Substitutions in a minibinder against a MalT-like TPR protein

The starting design was a 72-residue minibinder that lay with its second and third helices against the C-terminal end of its target, a MalT-like TPR region domain-containing protein from Pseudomonadota. All structures and binding effects described here were computed, not measured.

Target sequence: MTPPSLQMDDAVYERLNKLCEAGNQAVAEKRFDAAVTCFNDAWEWVPEPKKDWEASTWILTAIGDCYFRLRDLKSARPVLEYALRCPGGPGNAFVHLRLGQVLLDLGERDAAADELMHAYKGGGAELFAEDDPKYLAFLATRAQL

Starting design: MELEEVTEEEEELVEEFIEEVKEETGGEFTSADDLFDAAEEVYRRNFRSLEPSKPAVVLLVVAIQRLREELE

This is the structural model for those sequences.
Amino acid sequence: MTPPSLQMDDAVYERLNKLCEAGNQAVAEKRFDAAVTCFNDAWEWVPEPKKDWEASTWILTAIGDCYFRLRDLKSARPVLEYALRCPGGPGNAFVHLRLGQVLLDLGERDAAADELMHAYKGGGAELFAEDDPKYLAFLATRAQL
Amino acid sequence: MELEEVTEEEEELVEEFIEEVKEETGGEFTSADDLFDAAEEVYRRNFRSLEPSKPAVVLLVVAIQRLREELE
């Protein structure tokens, strides 16, 4: 059996966008728990196999970012790791940044350095500028920037 | 990457940060983790009350890179 077409049904795509727009609005209002609910609803609409869609990458990244902001690091880690296995995830500087930050805050320093270096190579110091300075500072102790 | 254009006023802040990190460690640290722990403690005391910003991140990184070079 061949996998389904990678082209998404227009109605499913519109539903995903509507749910993601609601999630983005909740993020703008700093209601990160409500945002996670919206993005989880969007995730339910992603066609199987979910890992093959670029929509999965941006939905999972949004969920992981919300969990990071909620300080739910244990929930954030597996979501961001999965995002890196979806299309457009590997080498995505923001996904690497958030996973590296989550890993550092969980105490996984070697893994954090690897992820933060990927983020730095993709986005430079500017990528780190709106977050706690400790993340780039940590990388600076491990590598010549 | 442009971490090296530091004004004269910024140089003083970097040097003050470096001296405080050295005081926190008793003048010695033997690993990157020790450097990070000391730098984070000093940062929290002196700078953490401000919102993160590119100038603050750049200055911290410059100080750490100089301290790391002294480890060698």

Binder F36, V57, L60, V61 and I64 covered a largely nonpolar helical surface running from target P133 to T141. Binder D33 and D37 paired with target R109, while binder Q65 and R68 reached toward the target's tail, A143 to L145. Each design was compared with the template, the best design up to that point.

The first design carried L3V+L35D+E40N. Binder L3 had touched target L145, L35 had rested on target T141, and E40 had grazed target K134. It ranked lower and gave no reliable bound structure. Shortening one leucine and replacing another with a charged residue may have removed useful nonpolar contact.

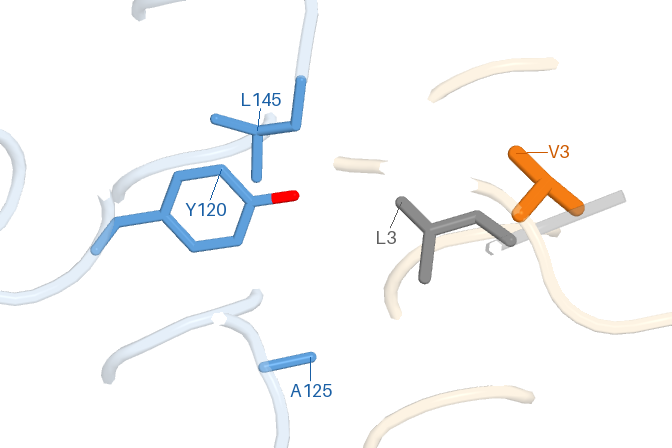
Binder L3V near target Y120, A125 and L145, with the old side chain gray, the new one orange and target residues blue. Dashes in these pictures mark polar contacts in a single prediction; a bond that most other predictions lack is treated as absent in the text.

A32P+V61N changed a helix 2 alanine lying against target T141 and a helix 3 valine lying against target L136 and A140. The result was a predicted gain, and this design became the template. P32 still met T141, whereas N61 only brushed target L136, A140 and L145, and binder I64 lost target A137. These contacts did not explain the gain, although proline may have steadied the start of helix 2.

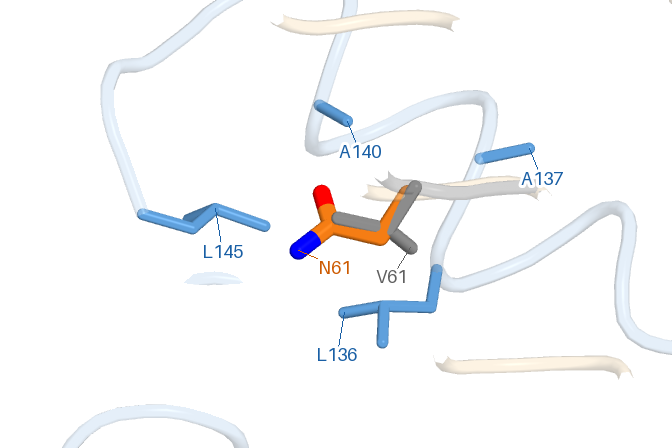
Binder V61N with target L136, A137, A140 and L145.

L35R+P52D+N61S replaced the binder leucine on target T141, a loop proline on target D131, and the lightly engaged asparagine. A large predicted loss followed, with no dependable placement of the binder. Position 35 had again been given a charge, and an aspartate at 52 could have repelled D131.

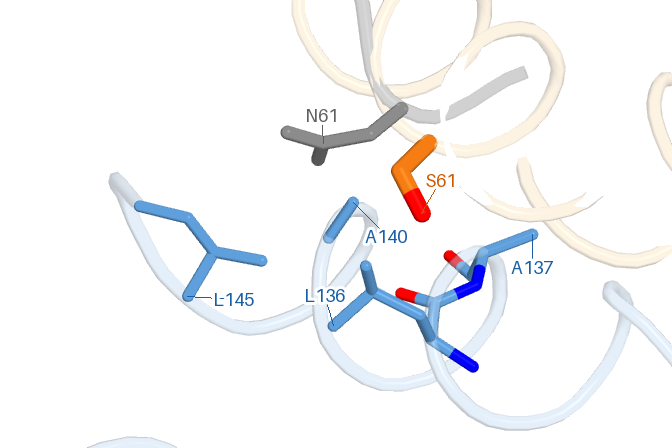
Binder N61S, laid onto the earlier design's pose, with target L136, A137, A140 and L145.

Next came F36N+Y43R+Q65Y. Binder F36 had nestled among target R109, K134, F138 and T141, and Y43 had covered target P133. Binder Q65 had hydrogen-bonded to target Q144 and the backbone of A140 and A143. The design ranked far lower, and its binding mode was unresolved. Removing two aromatic rings and a hydrogen-bonding amide probably disturbed several parts of the interface at once.

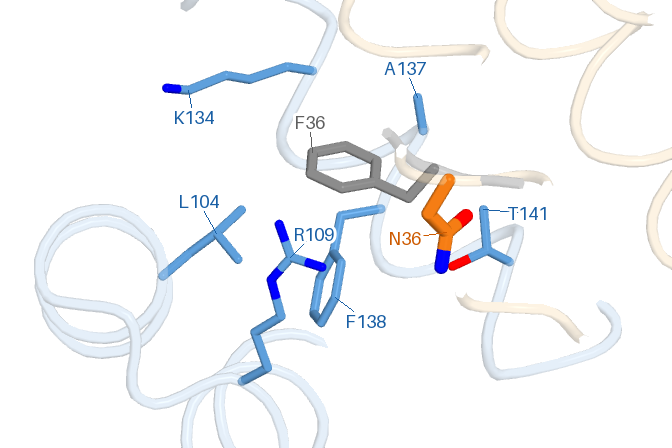
Binder F36N, laid onto the earlier design's pose, with target L104, R109, K134, A137, F138 and T141.

K54R+Q65R altered that same binder glutamine and a lysine that had formed a salt bridge with target E126. The modelled interaction got weaker. R54 kept the salt bridge, but R65 merely skimmed target Q144 and made none of the former hydrogen bonds. Position 65 was therefore the likelier cause, since arginine is longer than glutamine and its side chain cannot accept a hydrogen bond.

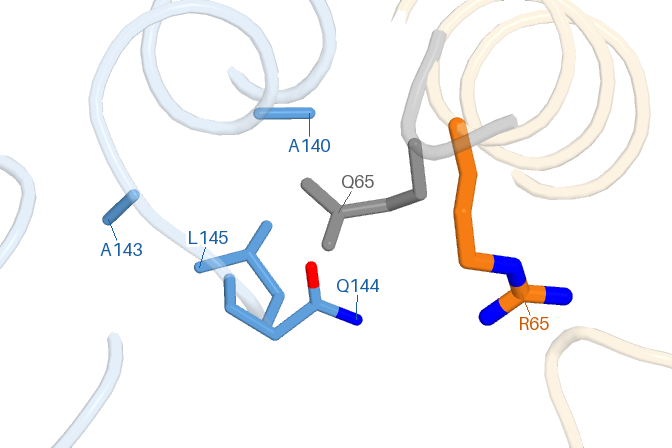
Binder Q65R with target A140, A143, Q144 and L145.

In D37E+L60W+R68K, the original binder residues had respectively paired with target R109, touched P133, and leaned on T141 while bonding to the A143 backbone. The combination was predicted to be damaging. E37 retained its salt bridge, W60 spread over target P133, K134 and A137, and K68 bonded to the backbone of target A140 and A143. Binder Q65, however, lost its bonds to that same backbone, suggesting that the lysine competed with it or that the bulky tryptophan shifted the helix.

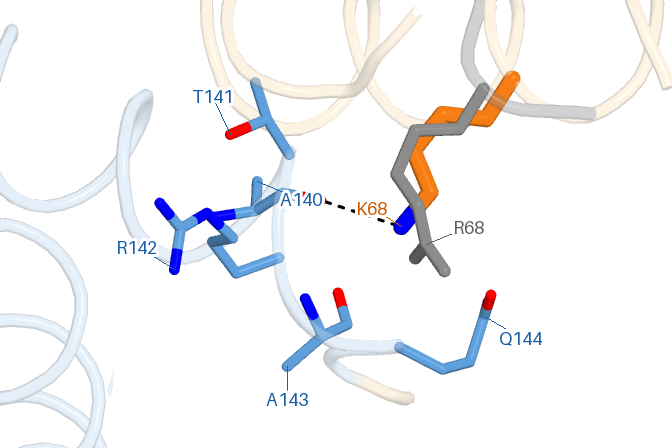
Binder R68K with target A140, T141, R142, A143 and Q144.

G26N+Y43F+N61I changed a binder loop glycine with no lasting target contact, the tyrosine on target P133, and the asparagine at position 61. This design ranked higher and became the template. N26 stayed off the target, F43 remained on P133, and I61 settled against target L136, A137 and A140. Binder F36 and I64 also picked up A137, and Q65 drew against A140, although binder V57 lost target F128 and L136, and binder E40 lost a salt bridge to target K134. Isoleucine plausibly filled the space over the small alanines, but its effect was not isolated.

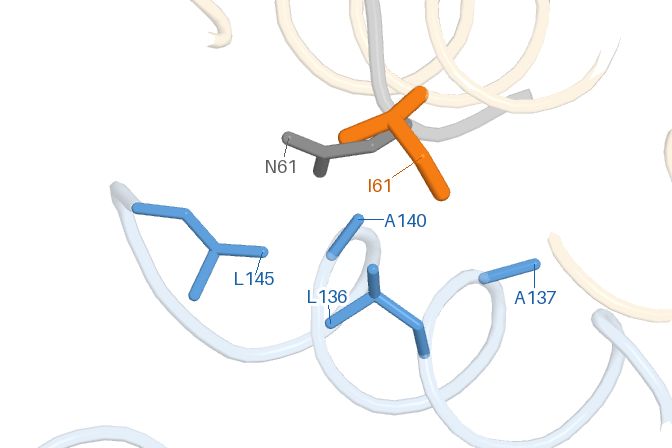
Binder N61I with target L136, A137, A140 and L145.

R44N+Q65M replaced a binder arginine that paired with target D132, close to the like-charged K134, and the glutamine whose hydrogen bonds now also reached the target L145 backbone. The outcome was a predicted loss. Neither new residue held on to the target, and binder F36 and P52 lost target A137 and P133, respectively. New salt bridges from binder E40 to K134 and binder R48 to D132 apparently did not compensate. Methionine resembles glutamine in size but lacks its amide.

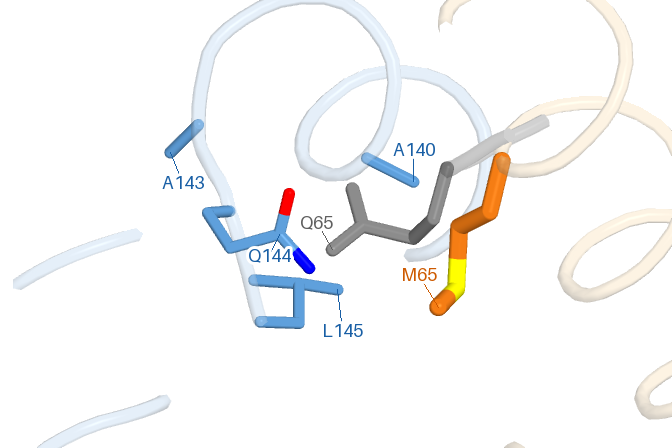
Binder Q65M with target A140, A143, Q144 and L145.

D33N+Q65K also replaced the glutamine bound to the target's tail, together with a binder aspartate that bridged target R109 and R142. The modelled interaction got much weaker, and no credible complex emerged. Asparagine has nearly the shape of aspartate without the charge, so the design may have lost its electrostatic anchor along with its hold on the tail.

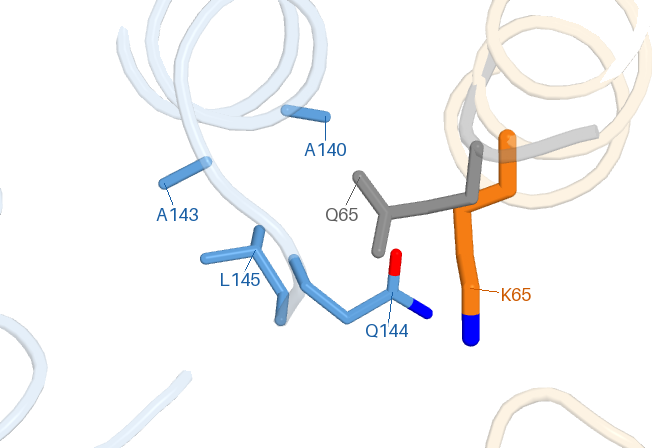
Binder Q65K with target A140, A143, Q144 and L145.

R44K+V57D targeted the binder arginine paired with target D132 and the valine resting on target P133. The pair was predicted to be strongly damaging. K44 made no persistent contact despite keeping the charge, and binder P52 left P133, though binder R68 gained a hydrogen bond to target Q144. D57 still lay against P133, where a carboxylate would probably give up water without finding a partner.

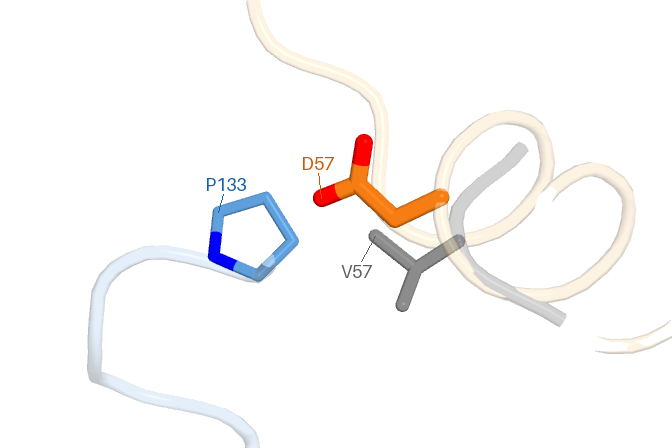
Binder V57D with target P133.

F36I+I61N+I64V changed the binder's nonpolar center. F36 had contacted target R109, K134, A137, F138 and T141, while the two isoleucines had together covered target L136, A137, A140 and T141. The design ranked far lower, with no trustworthy docked structure. N61 had been compatible with an earlier template, so the smaller side chains at 36 and 64, or the cumulative loss of nonpolar surface, probably mattered.

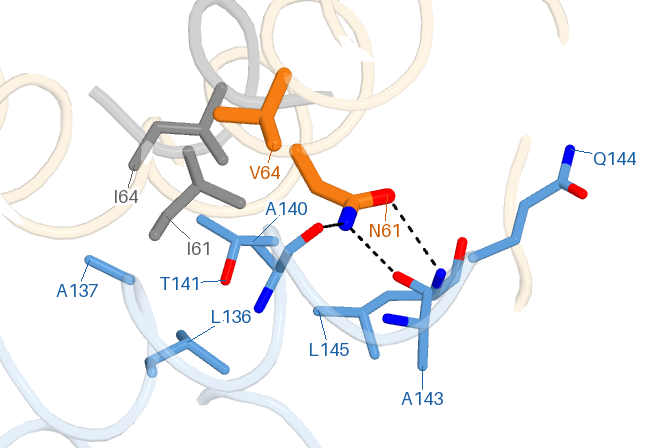
Binder I61N and I64V with target L136, A137, A140, T141, A143, Q144 and L145.

Before K54R+Q65T+R68Q, binder K54 had only grazed target E126, Q65 had bonded to the tail, and R68 had lain along target T141, R142 and A143. The substitutions produced a large predicted loss. R54 was as marginal as the lysine, and T65, presumably too short, made no steady contact. Q68 touched T141 and bonded to the backbone of target A140 and T141, but binder I61 lost target A137 and A140, and binder P52 lost target P133.

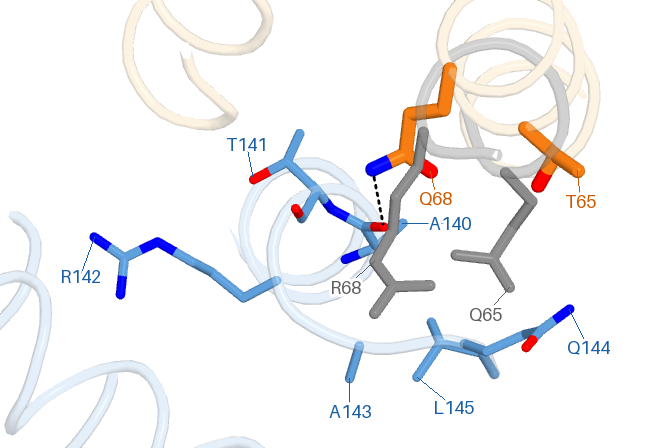
Binder R68Q and Q65T with target A140, T141, R142, A143, Q144 and L145.

E2D+R68V combined a change at a binder loop position that had no regular target contact with replacement of the arginine along target T141 to A143. The modelled interaction weakened. D2 remained uninvolved, V68 reached only T141, and binder Q65 no longer nestled against target L145. Valine seemed too short to cover the same stretch.

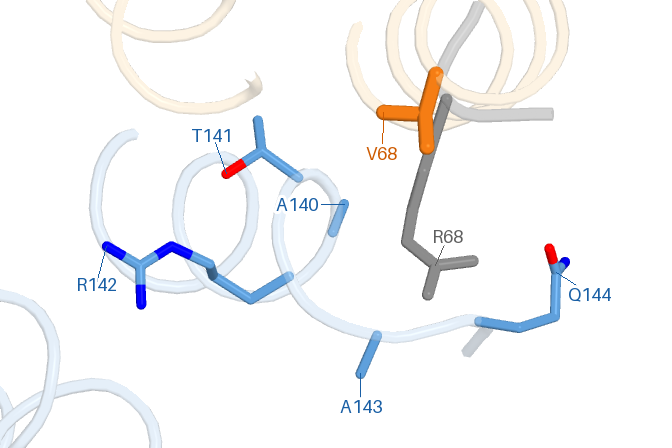
Binder R68V with target A140, T141, R142, A143 and Q144.

E24K+R68V paired the same arginine substitution with a charge reversal in binder helix 1, at a position with no stable target contact. It too ranked lower. K24 did not engage the target, and the losses around binder positions 68 and 65 recurred. The same result with two different noncontacting partners pointed to R68V as the cause.

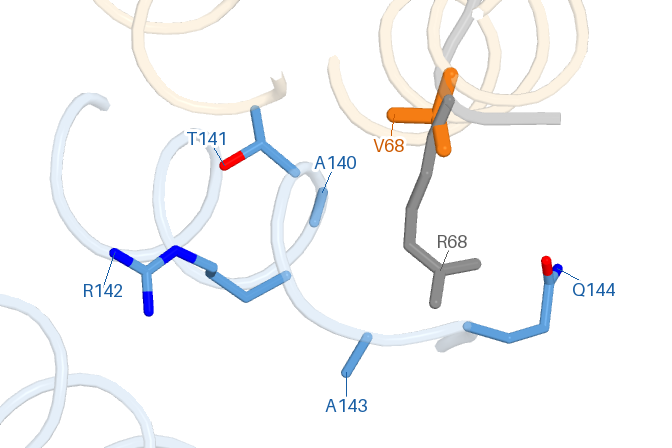
Binder R68V with target A140, T141, R142, A143 and Q144.

M1L+E4H altered the binder's N-terminal loop, where M1 had touched target A125 and E4 had made no sustained contact. The change was predicted to be advantageous and was carried forward as the template. L1 kept A125 and added a backbone hydrogen bond to target E126, while H4 stayed free. A better-seated terminus may account for the gain, though removing a negative charge could also have contributed.

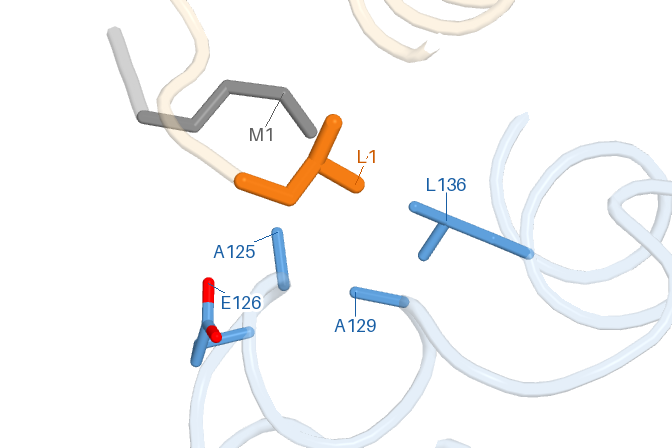
Binder M1L, with the old binder laid onto the new pose, beside target A125, E126, A129 and L136.

R68F+E69D replaced the binder arginine along target T141 to A143 and a neighboring glutamate that just reached target Q144. The predicted loss was large, and the binder's position became uncertain. A rigid ring may have suited this partly polar edge poorly, and aspartate, a weaker helix former than glutamate, could have loosened the end of helix 3.

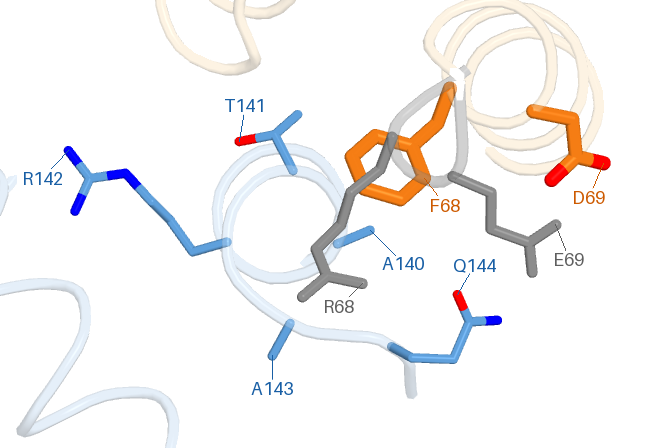
Binder R68F and E69D with target A140, T141, R142, A143 and Q144.

F29L+V57K+E69K changed a binder loop phenylalanine with no steady target contact, the valine on target P133, and the glutamate near target Q144. It ranked far lower. L29 stayed off the target and K69 only brushed Q144. K57 kept P133 and bonded to the target A129 backbone, but binder L60 lost target A137. As with aspartate, a charge at 57 probably fitted this nonpolar spot badly, though the F29 substitution might also have disturbed the binder's fold.

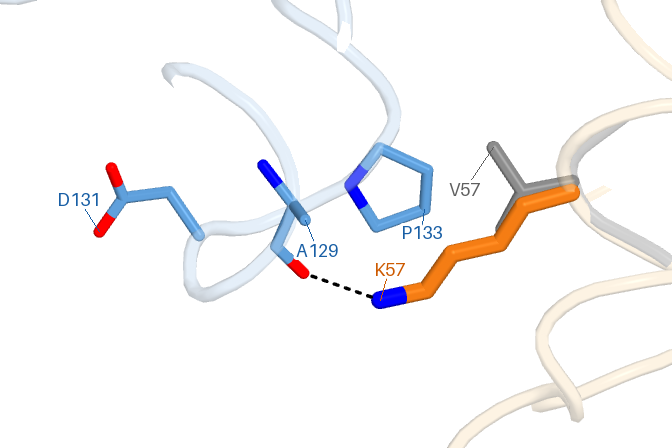
Binder V57K with target A129, D131 and P133.

The best design overall was the template made by M1L+E4H. It differed from the start by M1L+E4H+G26N+A32P+Y43F+V61I, ranked far higher, and had a confidently predicted interface.

Final design: LELHEVTEEEEELVEEFIEEVKEETNGEFTSPDDLFDAAEEVFRRNFRSLEPSKPAVVLLIVAIQRLREELE

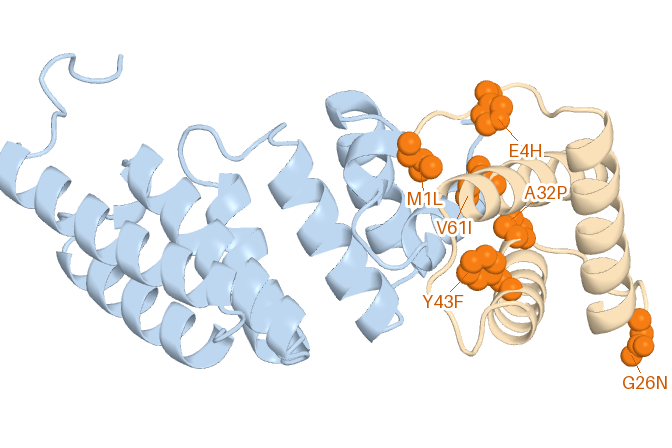
The whole final complex, with the target pale blue, the binder pale orange and side chains that differ from the start shown as orange spheres.

Because substitutions came in groups, the preferences at single positions remained inferences. The predictions favored a nonpolar binder face over target P133 to T141, with an aromatic ring at 36, isoleucines at 61 and 64, and L35, F43, V57 and L60 around them. P32 beside target T141 and L1 on target A125 accompanied predicted gains. At the edges, the predictions favored acidic binder residues at 33 and 37 facing target R109, with D33 also meeting R142. They also favored binder Q65 hydrogen-bonding to the target's tail and the long side chain of R68 along target T141 to A143. They disfavored designs that put a charge at binder position 35 or 57, shrank F36, or replaced R44, Q65 or R68, even when the replacement made new contacts of its own.